Q: The target is a DsrE family protein from Pseudomonadota: MANIFMKSSWGSDDPTRAAMVFGHGNALARAGHSIRIFLVGEAAPLAIEAVRASLFPVGWPSLAEQWRECVALGVDILVCDACRQARGVTPESIKDSGARIGTPADFVAGVEWSDKIVAE

The starting design is a 67-residue minibinder: NEEDYYGYYDEEYYERNEKRYLRRILARILRRLIAQYRYAKAQGDKDLMREKKREIKIVIAMLKALA

The two are predicted to dock like this:
Amino acid sequence: MANIFMKSSWGSDDPTRAAMVFGHGNALARAGHSIRIFLVGEAAPLAIEAVRASLFPVGWPSLAEQWRECVALGVDILVCDACRQARGVTPESIKDSGARIGTPADFVAGVEWSDKIVAE
Amino acid sequence: NEEDYYGYYDEEYYERNEKRYLRRILARILRRLIAQYRYAKAQGDKDLMREKKREIKIVIAMLKALA
């Protein structure tokens, strides 16, 4: 129905906010929209399974569970290349998570592709 | 030796660097959980105390697995 580009910068600094982009992305994907999620800053380590398993959102489903649903629904998850390098997130962890590495060019392409933008 | 340099940086460096950052992230999570536990204790919120104690044990186990 619509192309929706989503951005989030929340991670271990706020577990509940970290989970919101995936929960909202899942809801939008189930409604029939095409979803890209671009993770920046503190959100980049969410590509590490142990980090996803260690975050306990208040009043939201497990972040690890919501991430798996995003992947299953075909939500396109990108992890900022500069942000992941600065935080020690390996390409292997990103590949294993079902996400892919995103560059500034990918951010621009996502904005241009989108009909709507949601920033968490 | 260029081959040793590339092989070392591509694999061993990345693994050590990721573990280092992962420990720092888990330590931050643990400090936050401990603060939340202390807050729950100060409020007399036994349900929240129990929840945070469980979560603290999980993160401690992960930190031990990285050691």

Where do they meet?

A: The binder's first helix lies across target helices and loops. Its Leu22 and Ile25 cover the target's nonpolar Pro45, Ile48, Ala50 and Val51. Binder Glu18 hydrogen-bonds to target Thr90 and Ser93, and binder Arg28 forms a salt bridge with target Glu42. The second helix meets target Ala53 and Phe56. Every structure and binding outcome here is computed, not measured.

Q: Each trial builds on the template, the best design so far. Would Y14H strengthen the binder's grip?

A: Yes, predicted binding strengthens greatly, and this becomes the template. In the first helix, tyrosine and the smaller histidine both just graze target Thr90, so the contacts do not explain the gain.

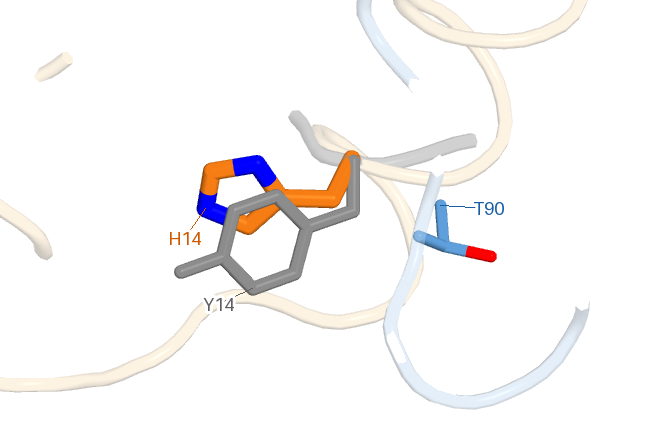
Y14H beside target Thr90, with the old side chain gray, the new one orange and the target blue. Here and below, any dashes link polar atoms that lie close in one sampled model; the text goes by what most predictions agree on, which may be fewer bonds.

Q: If I58K were made, would binding suffer?

A: Yes, predicted binding suffers. In the second helix, binder Ile58 rests against target Phe56. Lysine keeps that contact and adds a hydrogen bond to the backbone of target Ala53, but a nonpolar side chain probably suits the aromatic ring better. The template keeps isoleucine.

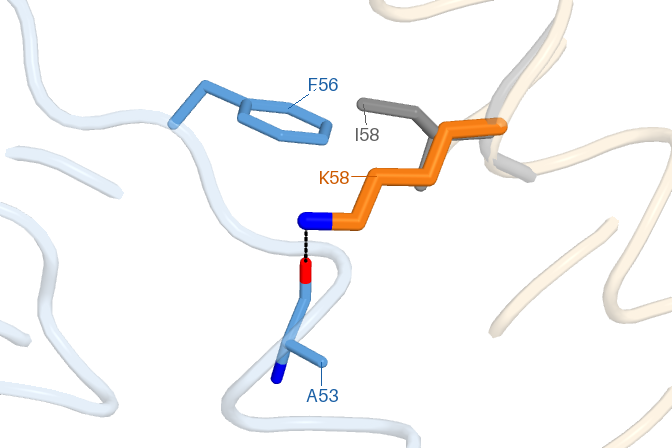
I58K with target Ala53 and Phe56.

Q: Does Y21L weaken or strengthen the grip?

A: It strengthens the modelled grip and joins the template. In the first helix, tyrosine lies against target Arg87 and Gly88, whereas leucine meets Arg87 and Pro45. Leucine may fit the nonpolar proline ring better, though neighbouring contacts also shift.

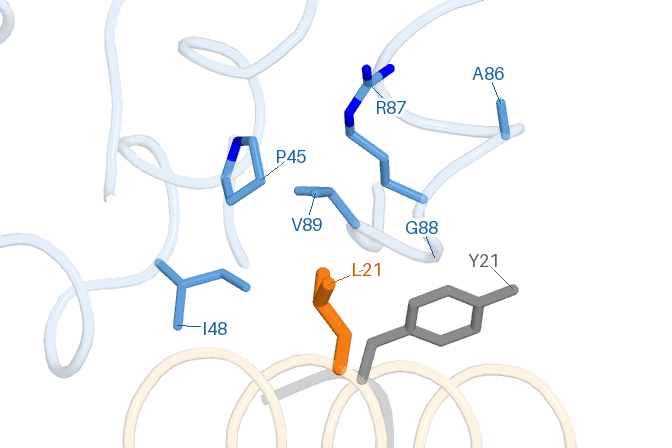
Y21L with target Pro45, Arg87 and Gly88.

Q: Is K57R a gain or a loss for binding?

A: Seemingly neither, as the prediction is about level. Neither side chain at this second-helix position makes lasting contact with the target, and the template keeps lysine.

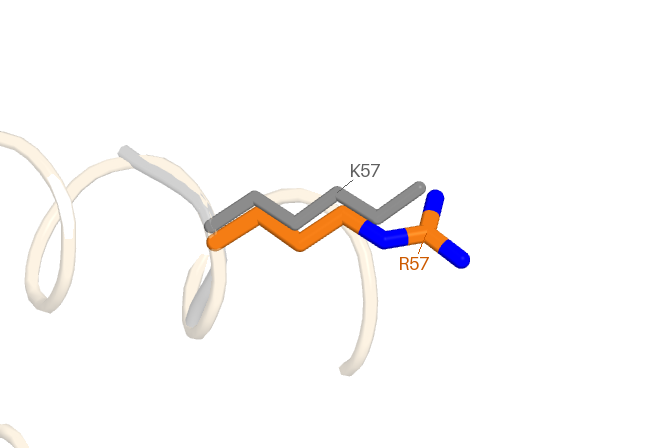
K57R, with no target residue near enough to draw.

Q: Does the L26S variant lose affinity?

A: Yes, much predicted affinity is lost, so leucine stays. Binder Leu26, in the first helix, only brushes target Ala50 and Ser54, and serine has no stable contact. The size of the loss suggests that leucine may also support the binder's own fold.

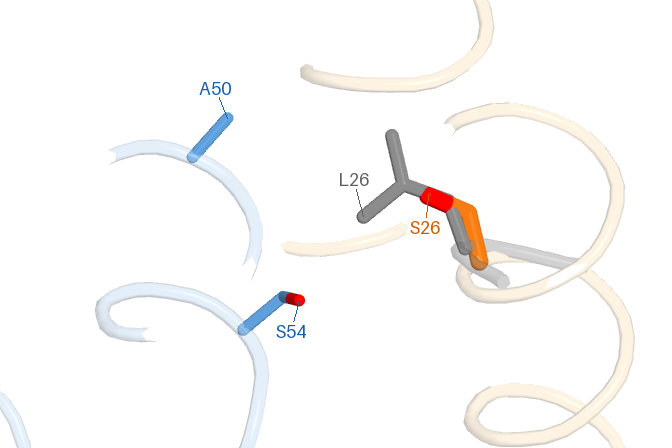
L26S with target Ala50 and Ser54.

Q: Do E11Q, E18D, R24P and I58A together raise affinity?

A: No, predicted affinity falls sharply, and the template stands. Beforehand, binder Glu11 sits near the like-charged target Glu92, binder Glu18 bonds to target Thr90 and Ser93, binder Arg24 grazes target Arg87, and binder Ile58 meets target Phe56. The variant cannot be placed reliably, so its contacts are unknown. Proline may disrupt the first helix, but no substitution can be singled out.

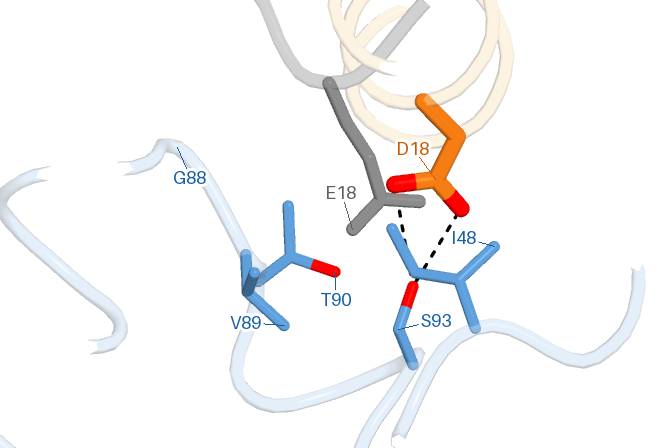
E18D with target Ile48, Thr90 and Ser93.

Q: Would E18H strengthen the grip?

A: No, the predicted grip is far weaker, and glutamate stays. Histidine still touches target Ile48, but loses the hydrogen bonds to target Ser93 and to both the side chain and backbone of Thr90. A carboxylate can accept several such bonds at once, which histidine apparently cannot match here.

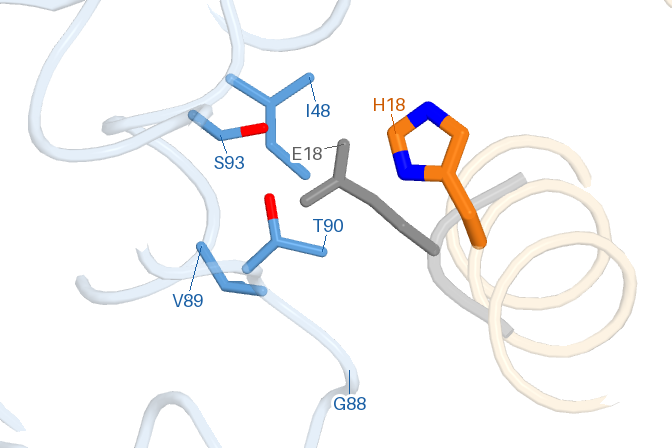
E18H with target Ile48, Thr90 and Ser93.

Q: If L21Y, E55Q, I58E and M62L were made together, would binding suffer?

A: Yes, predicted binding suffers badly, and the set is dropped. Binder Tyr21 trades target Pro45 for Gly88, reversing an earlier gain. In the second helix, Gln55 and Glu58 still meet target Phe56, while Leu62 only skims target Ala50 and Ser54, where methionine packed against Ala53 and Ser54. The new charge at position 58 may add to the cost, but the effects cannot be separated.

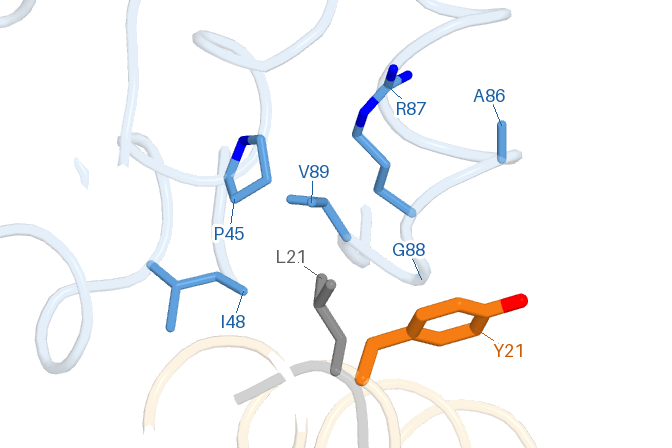
L21Y with target Pro45, Arg87 and Gly88.

Q: Does E18A weaken or strengthen the grip?

A: It greatly weakens the computed grip, so the template is unchanged. Alanine loses glutamate's hydrogen bonds and packing, and scarcely reaches target Gly88. Together with the histidine result, this points to the polar network around target Thr90 as an anchor.

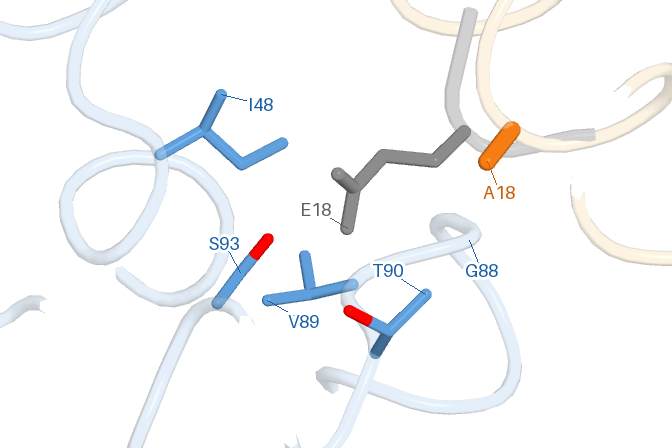
E18A with target Gly88, Thr90 and Ser93.

Q: Is L21V a gain or a loss?

A: A predicted loss, so leucine stays. Valine keeps target Arg87 but loses Pro45. It is nonpolar like leucine, but probably too short to span both.

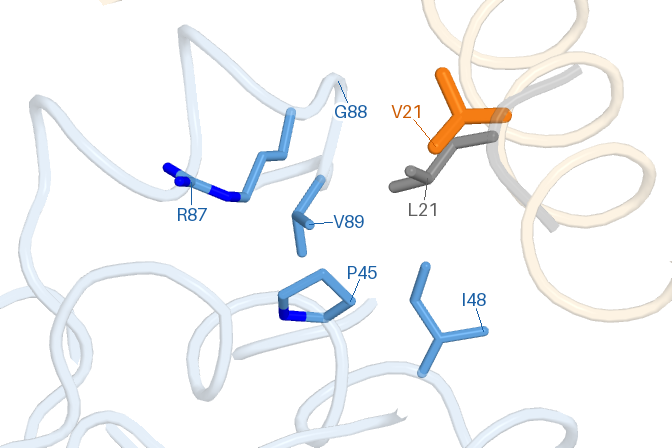
L21V with target Pro45 and Arg87.

Q: Does the E55F variant lose affinity?

A: Yes, predicted affinity drops steeply, and the substitution is discarded. Glutamate and phenylalanine at this second-helix position both lie against target Phe56. Pairing two aromatic rings might look attractive, and the contacts leave the loss unexplained.

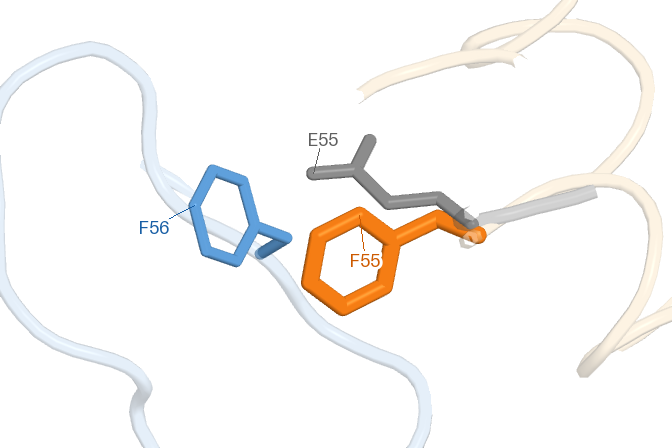
E55F with target Phe56.

Q: Is L21K a gain-of-affinity substitution?

A: No, it greatly reduces predicted affinity, and leucine remains. Lysine loses target Pro45 and sits against target Arg87, where the positive charges may repel. The binder also shifts, and its Glu18 loses both target Ile48 and the bond to the Thr90 backbone.

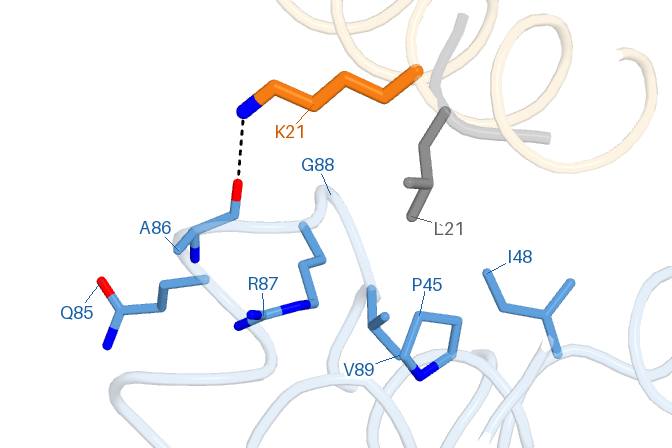
L21K with target Pro45, Ile48 and Arg87.

Q: Would E15R strengthen the grip?

A: No, predicted binding stays roughly where it was, and so does the template. Binder Glu15, in the first helix, has no persistent target contact, and arginine only brushes target Thr90. The position seems too peripheral for charge reversal to matter.

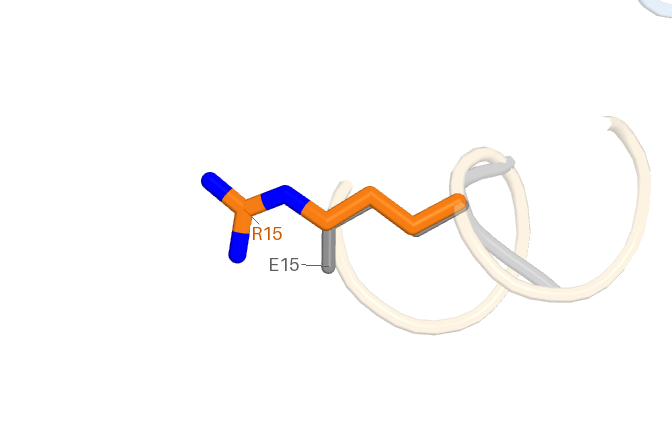
E15R, with no target residue near enough to draw.

Q: If I25T were made, would binding suffer?

A: Yes, modelled binding suffers greatly, so isoleucine stays. Binder Ile25, in the first helix, covers target Pro45 and Val51, while threonine keeps only Val51. A smaller side chain bearing a hydroxyl is probably a poor match for this nonpolar patch.

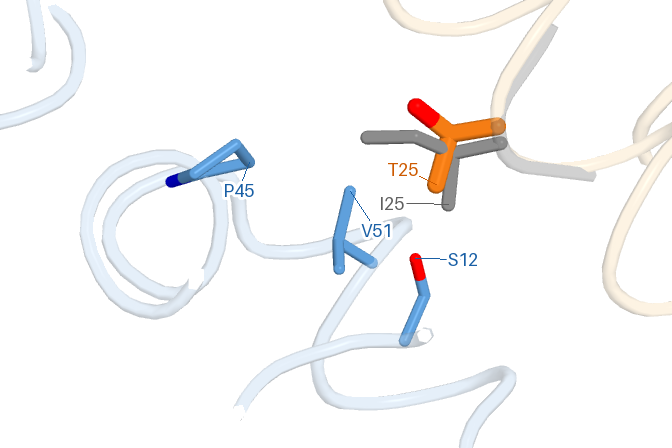
I25T with target Ser12, Pro45 and Val51.

Q: Do E15H, L22Y, L33F and I58M together weaken or strengthen the grip?

A: They weaken the predicted grip severely, and none is kept. In the template, binder Glu15 has no steady partner, binder Leu22 meets target Ala50, and binder Leu33 and Ile58 meet target Phe56. No trustworthy arrangement emerges for the variant. The larger rings may crowd the interface, but the cause is unresolved.

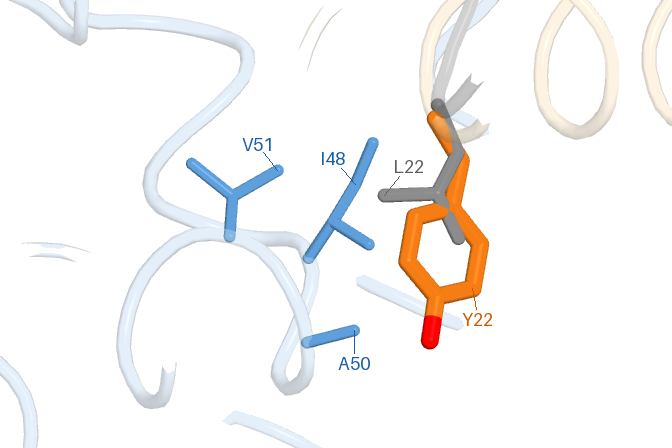
L22Y with target Ile48, Ala50 and Val51.

Q: Is the combination of L26Q, I29W, K52W and V59Y a gain or a loss?

A: A large predicted loss, so the template stands. Binder Gln26 and Tyr59 replace glancing contacts with hydrogen bonds to target Ser54, and binder Trp52 loses lysine's faint touch on target Phe56. Position 29, in the first helix, exchanges target Ser12 and Leu55 for Pro15. Binder Arg28, Arg32 and Leu33 all lose packing, so the added bulk may collectively disturb the fit.

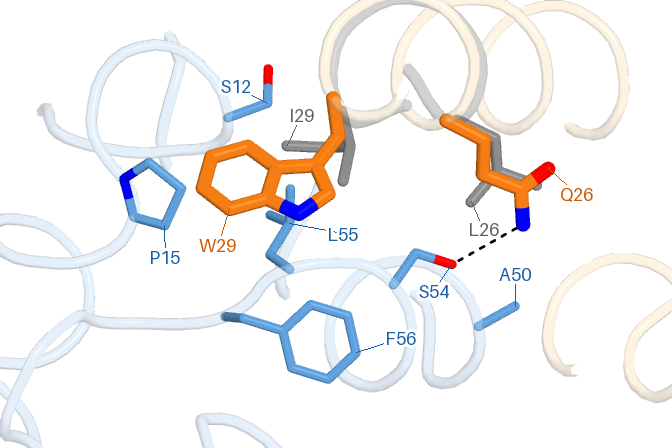
I29W and L26Q with target Ser12, Pro15, Ser54 and Leu55.

Q: Does a variant with E15R, I29V, E55Q and M62L lose affinity?

A: No, it gains predicted affinity and becomes the template. Binder Val29 meets target Ser54 instead of Ser12 and Leu55, and binder Val59 also settles against Ser54. Binder Gln55 retains target Phe56, binder Leu62 retains target Ala53 and Ser54, and binder Arg15 has no lasting contact. The helices may seat better, but no single substitution earns the credit: E15R alone is neutral, and E55Q and M62L also appear in a losing set.

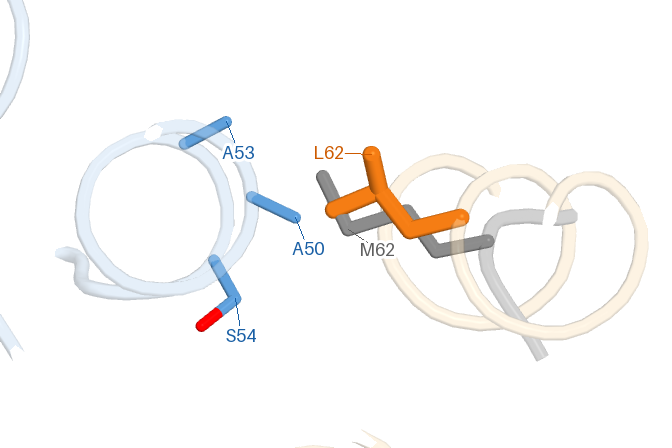
M62L with target Ala50, Ala53 and Ser54.

Q: Is V29F a gain-of-affinity substitution?

A: No, predicted affinity falls sharply, and valine stays. Phenylalanine keeps target Ser54 and adds Ser12, Pro15, Val51 and Leu55. However, binder Val59 and Leu62 lose their packing on the target, so the ring may wedge the second helix away.

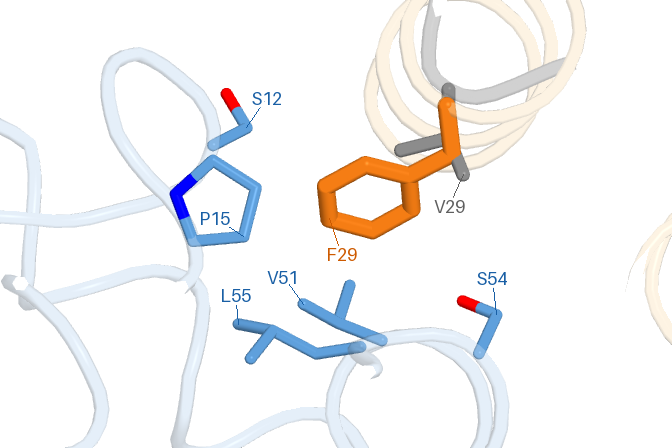
V29F with target Ser12, Pro15, Val51, Ser54 and Leu55.

Q: Which design comes out best overall?

A: The one carrying Y14H, E15R, Y21L, I29V, E55Q and M62L. It is predicted to bind far better than the start, with a confidently modelled interface: NEEDYYGYYDEEYHRRNEKRLLRRILARVLRRLIAQYRYAKAQGDKDLMREKKRQIKIVIALLKALA

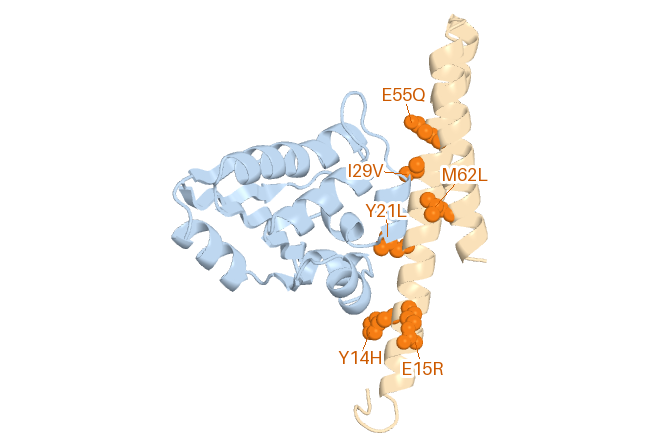
The final complex, with the target pale blue, the binder pale orange and side chains that differ from the start as orange spheres.

Q: What does this target want from a binder?

A: On the first helix, the predictions favor glutamate at 18 to hydrogen-bond with target Thr90 and Ser93, leucine at 21 to span target Pro45 and Arg87, and isoleucine at 25 over target Pro45 and Val51. They also favor binder His14 and Leu26, despite their faint contacts. Binder Leu22 on target Ile48 and Ala50, and the salt bridge from binder Arg28 to target Glu42, are present but not tested individually.

On the second helix, they favor isoleucine at 58 against target Phe56, with binder Val59 and Leu62 seated around target Ser54. Binder Val29, Gln55 and Leu62 are supported only as part of a group.

They disfavor aromatic rings at binder positions 29 and 55, lysine at 21 or 58, small polar residues at 25 or 26, and losing the glutamate at 18. Extra contacts at one position do not assure better predicted binding, especially when they displace packing elsewhere.